# Editing an antibody against an Amborella helical-domain protein

The target is an *Amborella trichopoda* protein containing a bifunctional inhibitor/plant lipid transfer protein/seed storage helical domain. Its modelled binding site consists mainly of helices, with adjoining loops.

Target sequence: MAKNVVLFFTLIVLGSSIAQQTPQCQEMQREEMVRDLTPCLSYLTADVNSPDTLCCSGVQNVNAGANSRDMRQSICVCLKEVANGILNLKDDRAAALPGLCGVKLNIPISKSTDCTK

Starting antibody Fv: VH: QVQLVQSGAEVKKPGASVKVSCKASGYSIRYHPISWVRQAPGQGIEWMGWIIDENGETNYAQKVQGRVTMTTDRSTSTAYMDLRSLRSDDTAVYYCARGMARLFPDEPPNSGMDVWGQGTTVTVSS VL: DVVMTQSPLSLPVTLGQPASISCRSSQSLLHSNGKNYLNWFQQRPGQSPRRLIYKASNRSSGVPDRFSGSGSGTDFTLKISRVEAEDVGFYYCMQALQDSATFGGGTKVEIK

Modelled complex:
Amino acid sequence: MAKNVVLFFTLIVLGSSIAQQTPQCQEMQREEMVRDLTPCLSYLTADVNSPDTLCCSGVQNVNAGANSRDMRQSICVCLKEVANGILNLKDDRAAALPGLCGVKLNIPISKSTDCTK
Amino acid sequence: QVQLVQSGAEVKKPGASVKVSCKASGYSIRYHPISWVRQAPGQGIEWMGWIIDENGETNYAQKVQGRVTMTTDRSTSTAYMDLRSLRSDDTAVYYCARGMARLFPDEPPNSGMDVWGQGTTVTVSS
Amino acid sequence: DVVMTQSPLSLPVTLGQPASISCRSSQSLLHSNGKNYLNWFQQRPGQSPRRLIYKASNRSSGVPDRFSGSGSGTDFTLKISRVEAEDVGFYYCMQALQDSATFGGGTKVEIK
Repeated sequence: MAKNVVLFFTLIVLGSSIAQQTPQCQEMQREEMVRDLTPCLSYLTADVNSPDTLCCSGVQNVNAGANSRDMRQSICVCLKEVANGILNLKDDRAAALPGLCGVKLNIPISKSTDCTK
Repeated sequence: QVQLVQSGAEVKKPGASVKVSCKASGYSIRYHPISWVRQAPGQGIEWMGWIIDENGETNYAQKVQGRVTMTTDRSTSTAYMDLRSLRSDDTAVYYCARGMARLFPDEPPNSGMDVWGQGTTVTVSS
Repeated sequence: DVVMTQSPLSLPVTLGQPASISCRSSQSLLHSNGKNYLNWFQQRPGQSPRRLIYKASNRSSGVPDRFSGSGSGTDFTLKISRVEAEDVGFYYCMQALQDSATFGGGTKVEIK
């Protein structure tokens, strides 16, 4: 009787942990993000006045990768980490970047984004 | 395509210097460390150091400290490794490799190494 | 410096059979961010090194799924589930945690 109750709670906790898992920036998205958005750093920090071709190609790639809920959540967390890590990030440039590259990216580059939605 | 293309083979005498170039294309060298390694004939891989173009920061292996200078030229997208006071045991194939860009601040400089040059053979003989 | 020790130094294998290479570090490679900074490289004869595995267990793009990495802290393993002729060459582990990198001594994989 007691063994079955402990085993049942163990299985529920494991299942609940899986169902309640916080979105994470997955390693594959992390490497792709480095490839895709590193060319944008000079624009985002105001070292240059506009994003170049490599930057905009990268923004397009990030957008194309956001094709499922799980992928959007992972990309969202990655973008949040990037935003929190960039020294001298210009928030207005981060907001403008997708539009300047002709991309409707529904996942903001922002320190405060809620990535569970 | 991301590529690293290195300069051609060199034959040097002991006491001379060699400067190996590594030209990057398909990405900006500003934010990616460039690491240099070497491989003596029939031997394993030995790390020599890295340079970060953005701030000029370098880190050299103790074994070559004082004899090596790593530089970059952003205008030509080229990294350089200058090894002085050559000895016969500096005979090796020298490689450049791209590190992880500093987009994620917790990534160490030697992480990555996902793209490698073709190698430059340096022979030091009398 | 962190010392990286590979075993075996030479690994003759039969085509289609599994292969396993061990790498040990003198210090933990586990970063405070929870990630193990251990990479695996393949060097085919006459070629530059090619990264196979990064952060202990992540396959690089274009690497076949017969290659896998595992381990944490100080003990790491590279496995090839079924060796193919193109897998001949040297395999190196590298710690990427410290400011100075360290490679293992290498493992030569060859067909019996």

All structures and outcomes here are computed, and none has experimental confirmation. Residues are numbered sequentially along each chain. Each trial edits the best design so far, called the parent.

## 1. Heavy-chain Y27F and light-chain N58T

This pair appears to lower predicted affinity. Light-chain Thr58 keeps asparagine's contact with target Glu27 and adds Met28, while heavy-chain Phe27 grazes target Leu54, where tyrosine had no steady partner. These added contacts do not explain the loss.

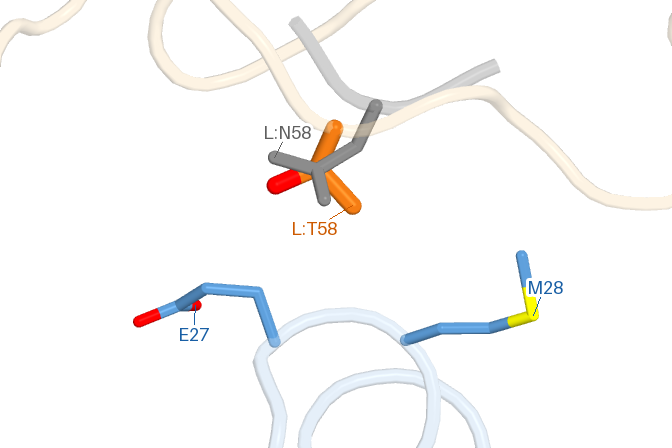
Light-chain N58T beside target Glu27 and Met28, with the old side chain gray, the new orange and target residues blue. These views use one predicted model apiece and draw its polar contacts as dashes; the discussion ignores those that don't recur across predictions.

## 2. Light-chain Y54E and K55P

The computed consequence is a large loss in binding. In the parent, light-chain Tyr54 rests against target Glu31, and light-chain Lys55 forms a salt bridge with target Glu27. The variant cannot be placed reliably, plausibly because it adds negative charge and removes positive charge beside two glutamates.

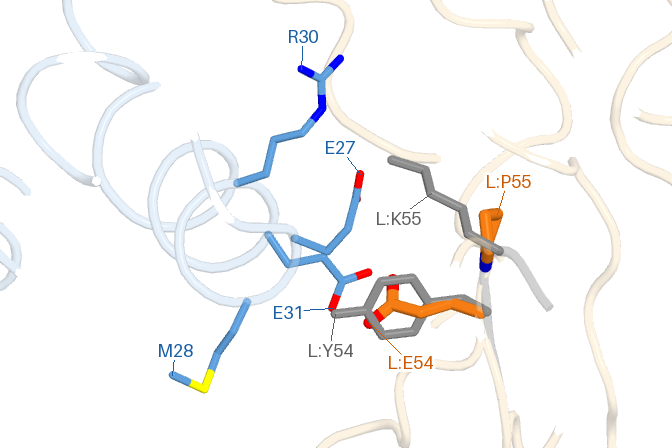
Light-chain Y54E and K55P overlaid on the parent's pose, near target Glu27 and Glu31.

## 3. Heavy-chain M100L and L103R

Modelled binding is severely impaired, and no dependable pose emerges. The parent's heavy-chain Met100 meets target Val34, while its Leu103 lies among target Met33, Val34, Leu37, Leu41 and Val82. Burying a charge in that hydrophobic patch is probably costly, although neither edit is tested alone.

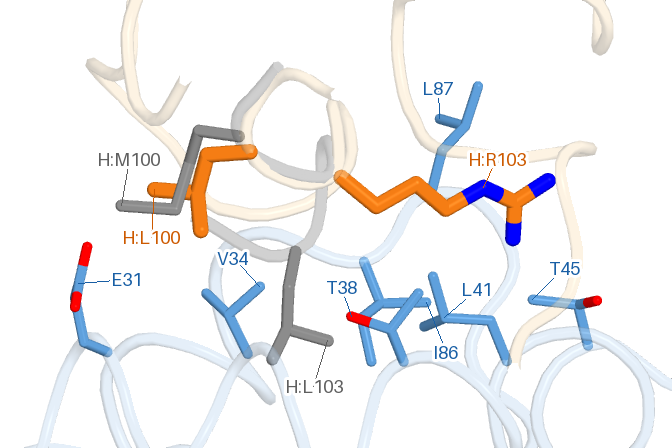
Heavy-chain M100L and L103R overlaid on the parent's pose, near target Val34, Thr38 and Leu41.

## 4. Heavy-chain Y31R and F104Y

The prediction is a steep fall in affinity. The parent's heavy-chain Tyr31 contacts target Thr38 and Leu41 and hydrogen-bonds to the Ser42 backbone, while heavy-chain Phe104 occupies a largely nonpolar pocket. Both edits add polarity, and with the pose uncertain, either could be responsible.

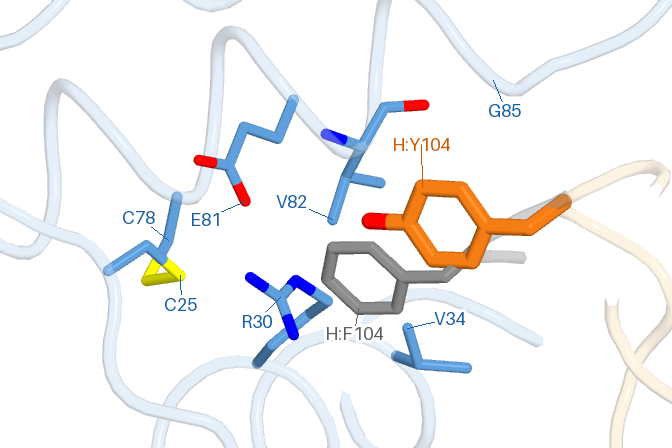
Heavy-chain F104Y among target Cys25, Arg30, Val34 and Val82.

## 5. Heavy-chain E107P

This edit is expected to make the antibody far less sticky toward the target. Heavy-chain Glu107 forms a salt bridge with target Arg30, and the variant has no reliable pose. Proline removes the charge and restricts the CDR-H3 backbone, and either effect may matter.

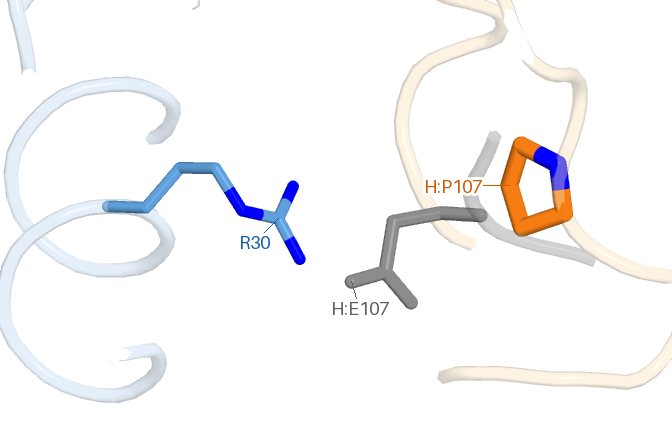
Heavy-chain E107P beside target Arg30.

## 6. Heavy-chain F104N

It would seem that F104N leaves predicted affinity much lower. Phenylalanine touches target Cys25, Arg30, Met33, Val34, Glu81 and Val82, whereas asparagine reaches only Gly85. Neighbouring heavy-chain Leu103 also loses target Met33 and Val82, suggesting that a small polar residue cannot support this hydrophobic cluster.

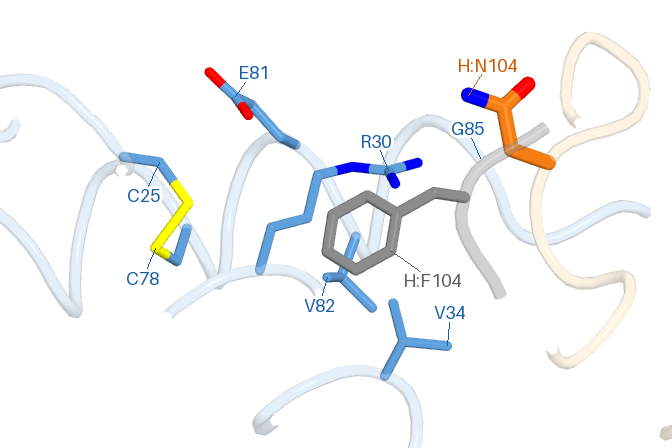
Heavy-chain F104N with target Val34, Val82 and Gly85.

## 7. Heavy-chain R30K and P105G

Complex formation suffers a large predicted loss. Heavy-chain Lys30 preserves the salt bridge to target Asp47, but heavy-chain Gly105 gives up proline's contact with target Gly85, and the two preceding loop residues lose some packing. Glycine may loosen the loop, though its effect is not isolated.

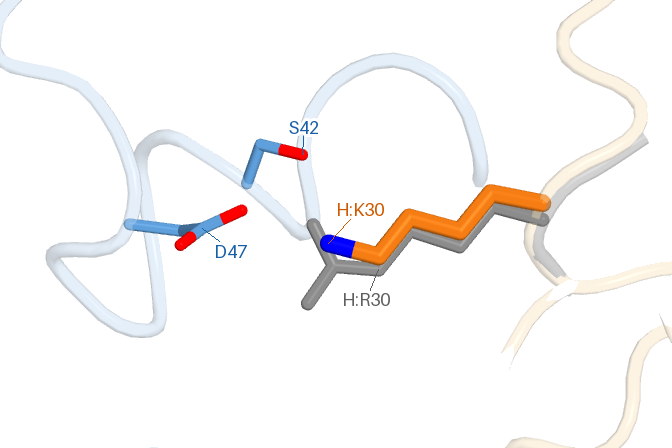
Heavy-chain R30K near target Ser42 and Asp47.

## 8. Light-chain K35R and L97V

In predicted binding, this variant is improved, and both edits are carried forward. Light-chain Arg35 keeps lysine's salt bridge to target Glu27 and adds packing against target Arg30. Arginine's flat, delocalized guanidinium group can lie against another arginine despite their like charges, which may help here. Neither residue at light-chain position 97 makes steady target contact.

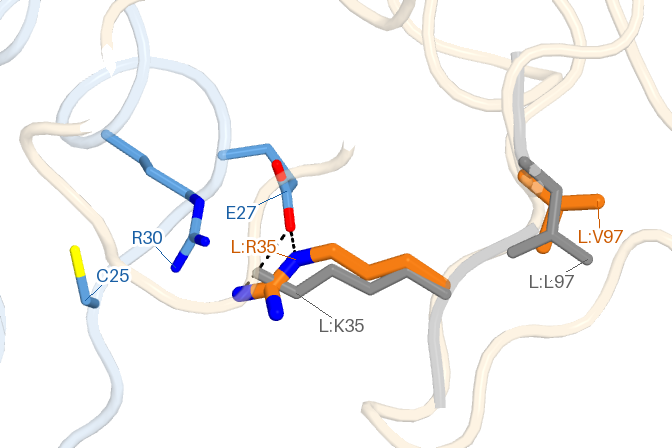
Light-chain K35R and L97V, with target Cys25, Glu27 and Arg30.

## 9. Heavy-chain A101I

The calculation points to a large drop in affinity. Alanine sits against target Thr38, whereas isoleucine meets target Val34 and Leu41. The antibody shifts, and heavy-chain Tyr31, Met100 and Leu103 each lose a contact. The branched side chain probably needs more room than this position offers.

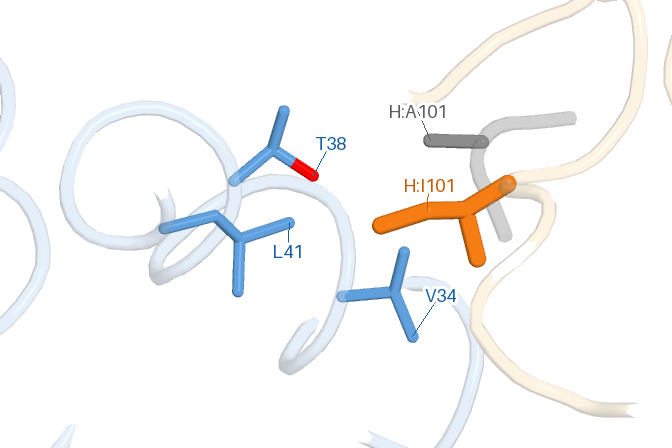
Heavy-chain A101I near target Val34, Thr38 and Leu41.

## 10. Heavy-chain P105I and light-chain R35S

These edits greatly weaken the modelled grip, leaving the pose unresolved. Serine lacks the charge and reach that light-chain Arg35 offers target Glu27. Isoleucine removes the backbone constraint of heavy-chain Pro105, which lies against target Gly85. Either change could contribute.

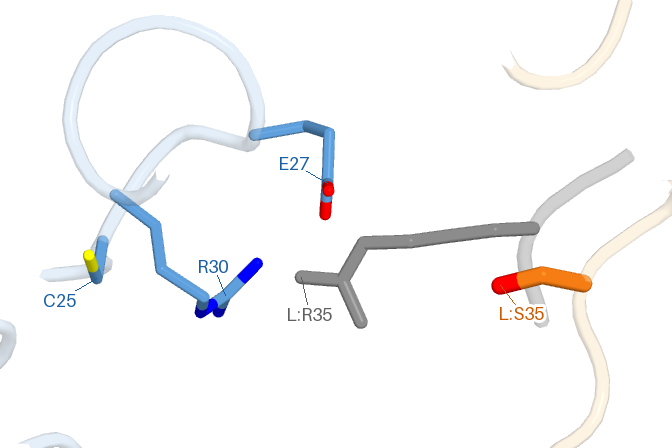
Light-chain R35S near target Cys25, Glu27 and Arg30.

## 11. Heavy-chain Y31I and light-chain R35H

Predicted affinity comes out much lower, with no trustworthy pose. Isoleucine removes the heavy-chain ring that lies on target Thr38. Histidine, shorter than arginine and mostly neutral, is probably a poor partner for target Glu27. The two effects cannot be separated.

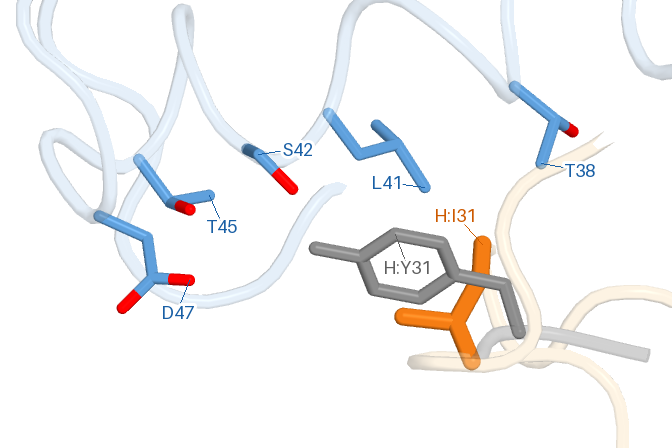
Heavy-chain Y31I near target Thr38, Leu41 and Ser42.

## 12. Heavy-chain F104L

The computed consequence is a gain in binding, and this variant becomes the parent. Leucine settles against target Val34, Gly85 and Ile86 as the pose shifts. Heavy-chain Tyr31, His32 and Met100 gain contacts with target Pro39, Arg35 and Glu31, respectively. Other contacts disappear, including the salt bridge from heavy-chain Arg30 to target Asp47.

Unlike asparagine or tyrosine, leucine adds no polar group. Being smaller than phenylalanine, it may let the whole interface seat more favorably.

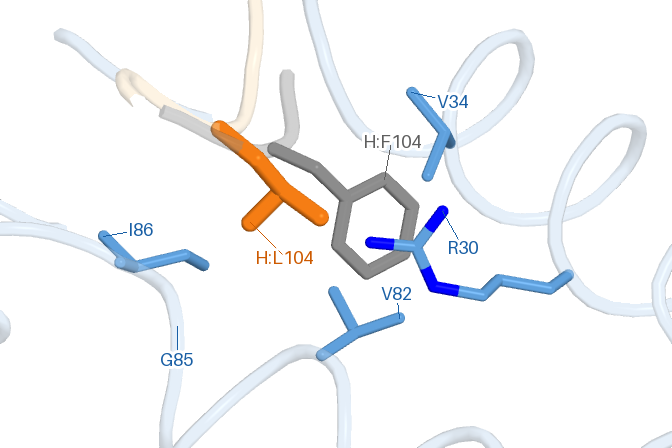
Heavy-chain F104L near target Val34, Gly85 and Ile86, with the previous binder overlaid on the new pose.

## 13. Heavy-chain R98D and A101W

Modelled binding is badly impaired. Aspartate removes a positive charge near target Arg35 but finds no steady partner. Tryptophan only brushes target Val34, whereas alanine fits against target Val34, Arg35 and Thr38. The pose moves, and heavy-chain Leu103 loses target Leu37 and Thr38. Crowding would agree with trial 9, although R98D may share the blame.

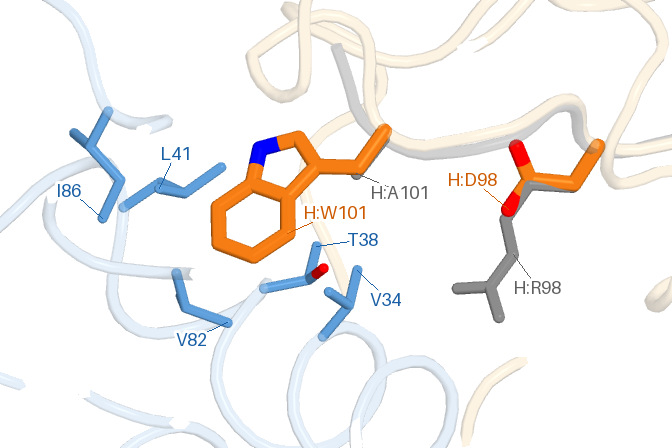
Heavy-chain R98D and A101W with target Val34, Thr38 and Leu41, the parent overlaid on the new pose.

## 14. Light-chain R35Y

The prediction here is a major loss of affinity. The variant cannot be positioned with confidence, but neutral tyrosine cannot form arginine's salt bridge with target Glu27. This single edit suggests that the charge matters.

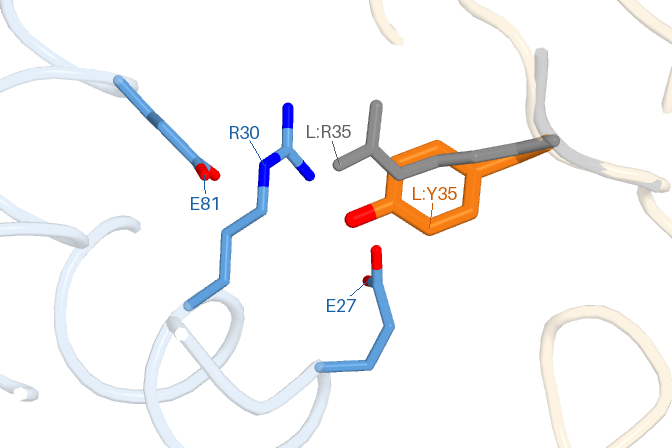
Light-chain R35Y overlaid on the parent's pose, near target Glu27, Arg30 and Glu81.

## 15. Light-chain R35K

Restoring lysine makes the antibody less sticky in the prediction. The salt bridge to target Glu27 survives, but packing against target Glu27 and Arg30 is lost. Because light-chain Val97 stays in place, this trial isolates a benefit of arginine, apparently from its shape.

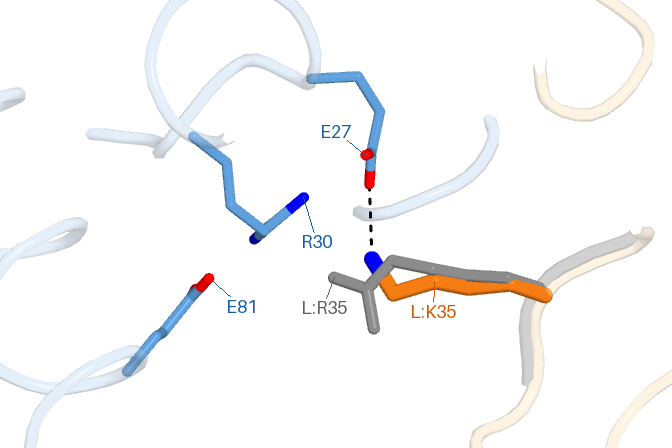
Light-chain R35K near target Glu27, Arg30 and Glu81.

## 16. Light-chain S61L

This edit seems to leave predicted affinity about where it was, so the parent is kept. Serine and leucine both just skim target Met28. Extra hydrophobic bulk probably has little to bury at this edge of the interface.

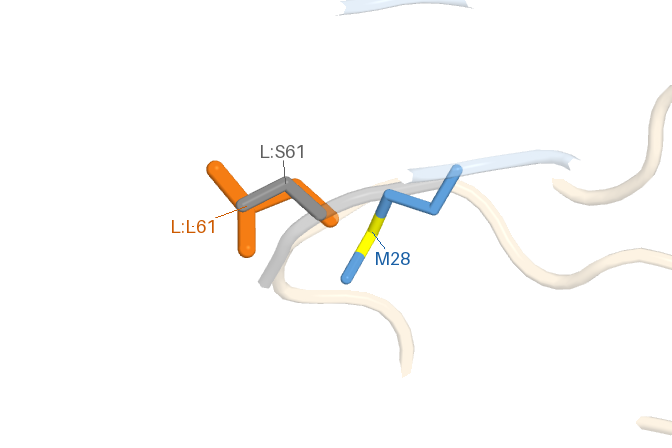
Light-chain S61L beside target Met28.

## 17. Light-chain R35F

The computed result is a large loss in binding, without a reliable pose. Like tyrosine, phenylalanine is flat but offers no charge to target Glu27. A ring's packing surface apparently cannot stand in for the salt bridge.

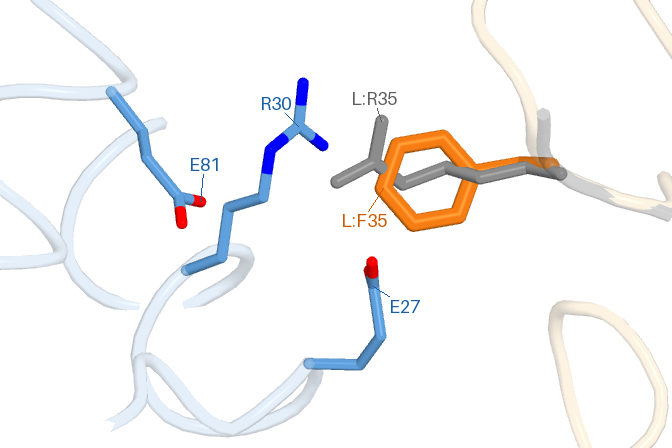
Light-chain R35F overlaid on the parent's pose, near target Glu27, Arg30 and Glu81.

## The final design and what the target favors

The best design comes from trial 12 and carries heavy-chain F104L with light-chain K35R and L97V. Its interface is confidently modelled, and its predicted binding is far better than the starting antibody's.

Final sequence: VH: QVQLVQSGAEVKKPGASVKVSCKASGYSIRYHPISWVRQAPGQGIEWMGWIIDENGETNYAQKVQGRVTMTTDRSTSTAYMDLRSLRSDDTAVYYCARGMARLLPDEPPNSGMDVWGQGTTVTVSS VL: DVVMTQSPLSLPVTLGQPASISCRSSQSLLHSNGRNYLNWFQQRPGQSPRRLIYKASNRSSGVPDRFSGSGSGTDFTLKISRVEAEDVGFYYCMQAVQDSATFGGGTKVEIK

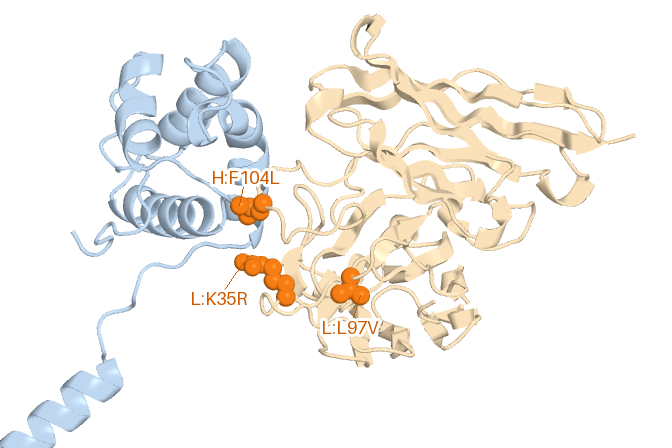
The final complex, with the target pale blue, the binder pale orange and the side chains changed from the start as orange spheres.

The predictions favor a compact hydrophobic CDR-H3 tip against target Val34, Leu37, Leu41 and Ile86. On the heavy chain, that means leucines at 103 and 104 and a small alanine at 101, flanked by Met100 and CDR-H1 Tyr31.

Around this core they favor complementary charges. Light-chain position 35 does best with arginine, which combines packing with a salt bridge to target Glu27. Light-chain Lys55 and Arg51 pair with target Glu27 and Glu31, and light-chain Tyr54 lies against both glutamates. Heavy-chain Glu107 and Asp114 pair with target Arg30 and Arg35.

Single edits argue against extra bulk at heavy-chain 101, a small polar residue at heavy-chain 104, proline at heavy-chain 107 and neutral aromatics at light-chain 35. Paired edits warn, less conclusively, against burying charge in the hydrophobic patch or facing the target's glutamates with another acid.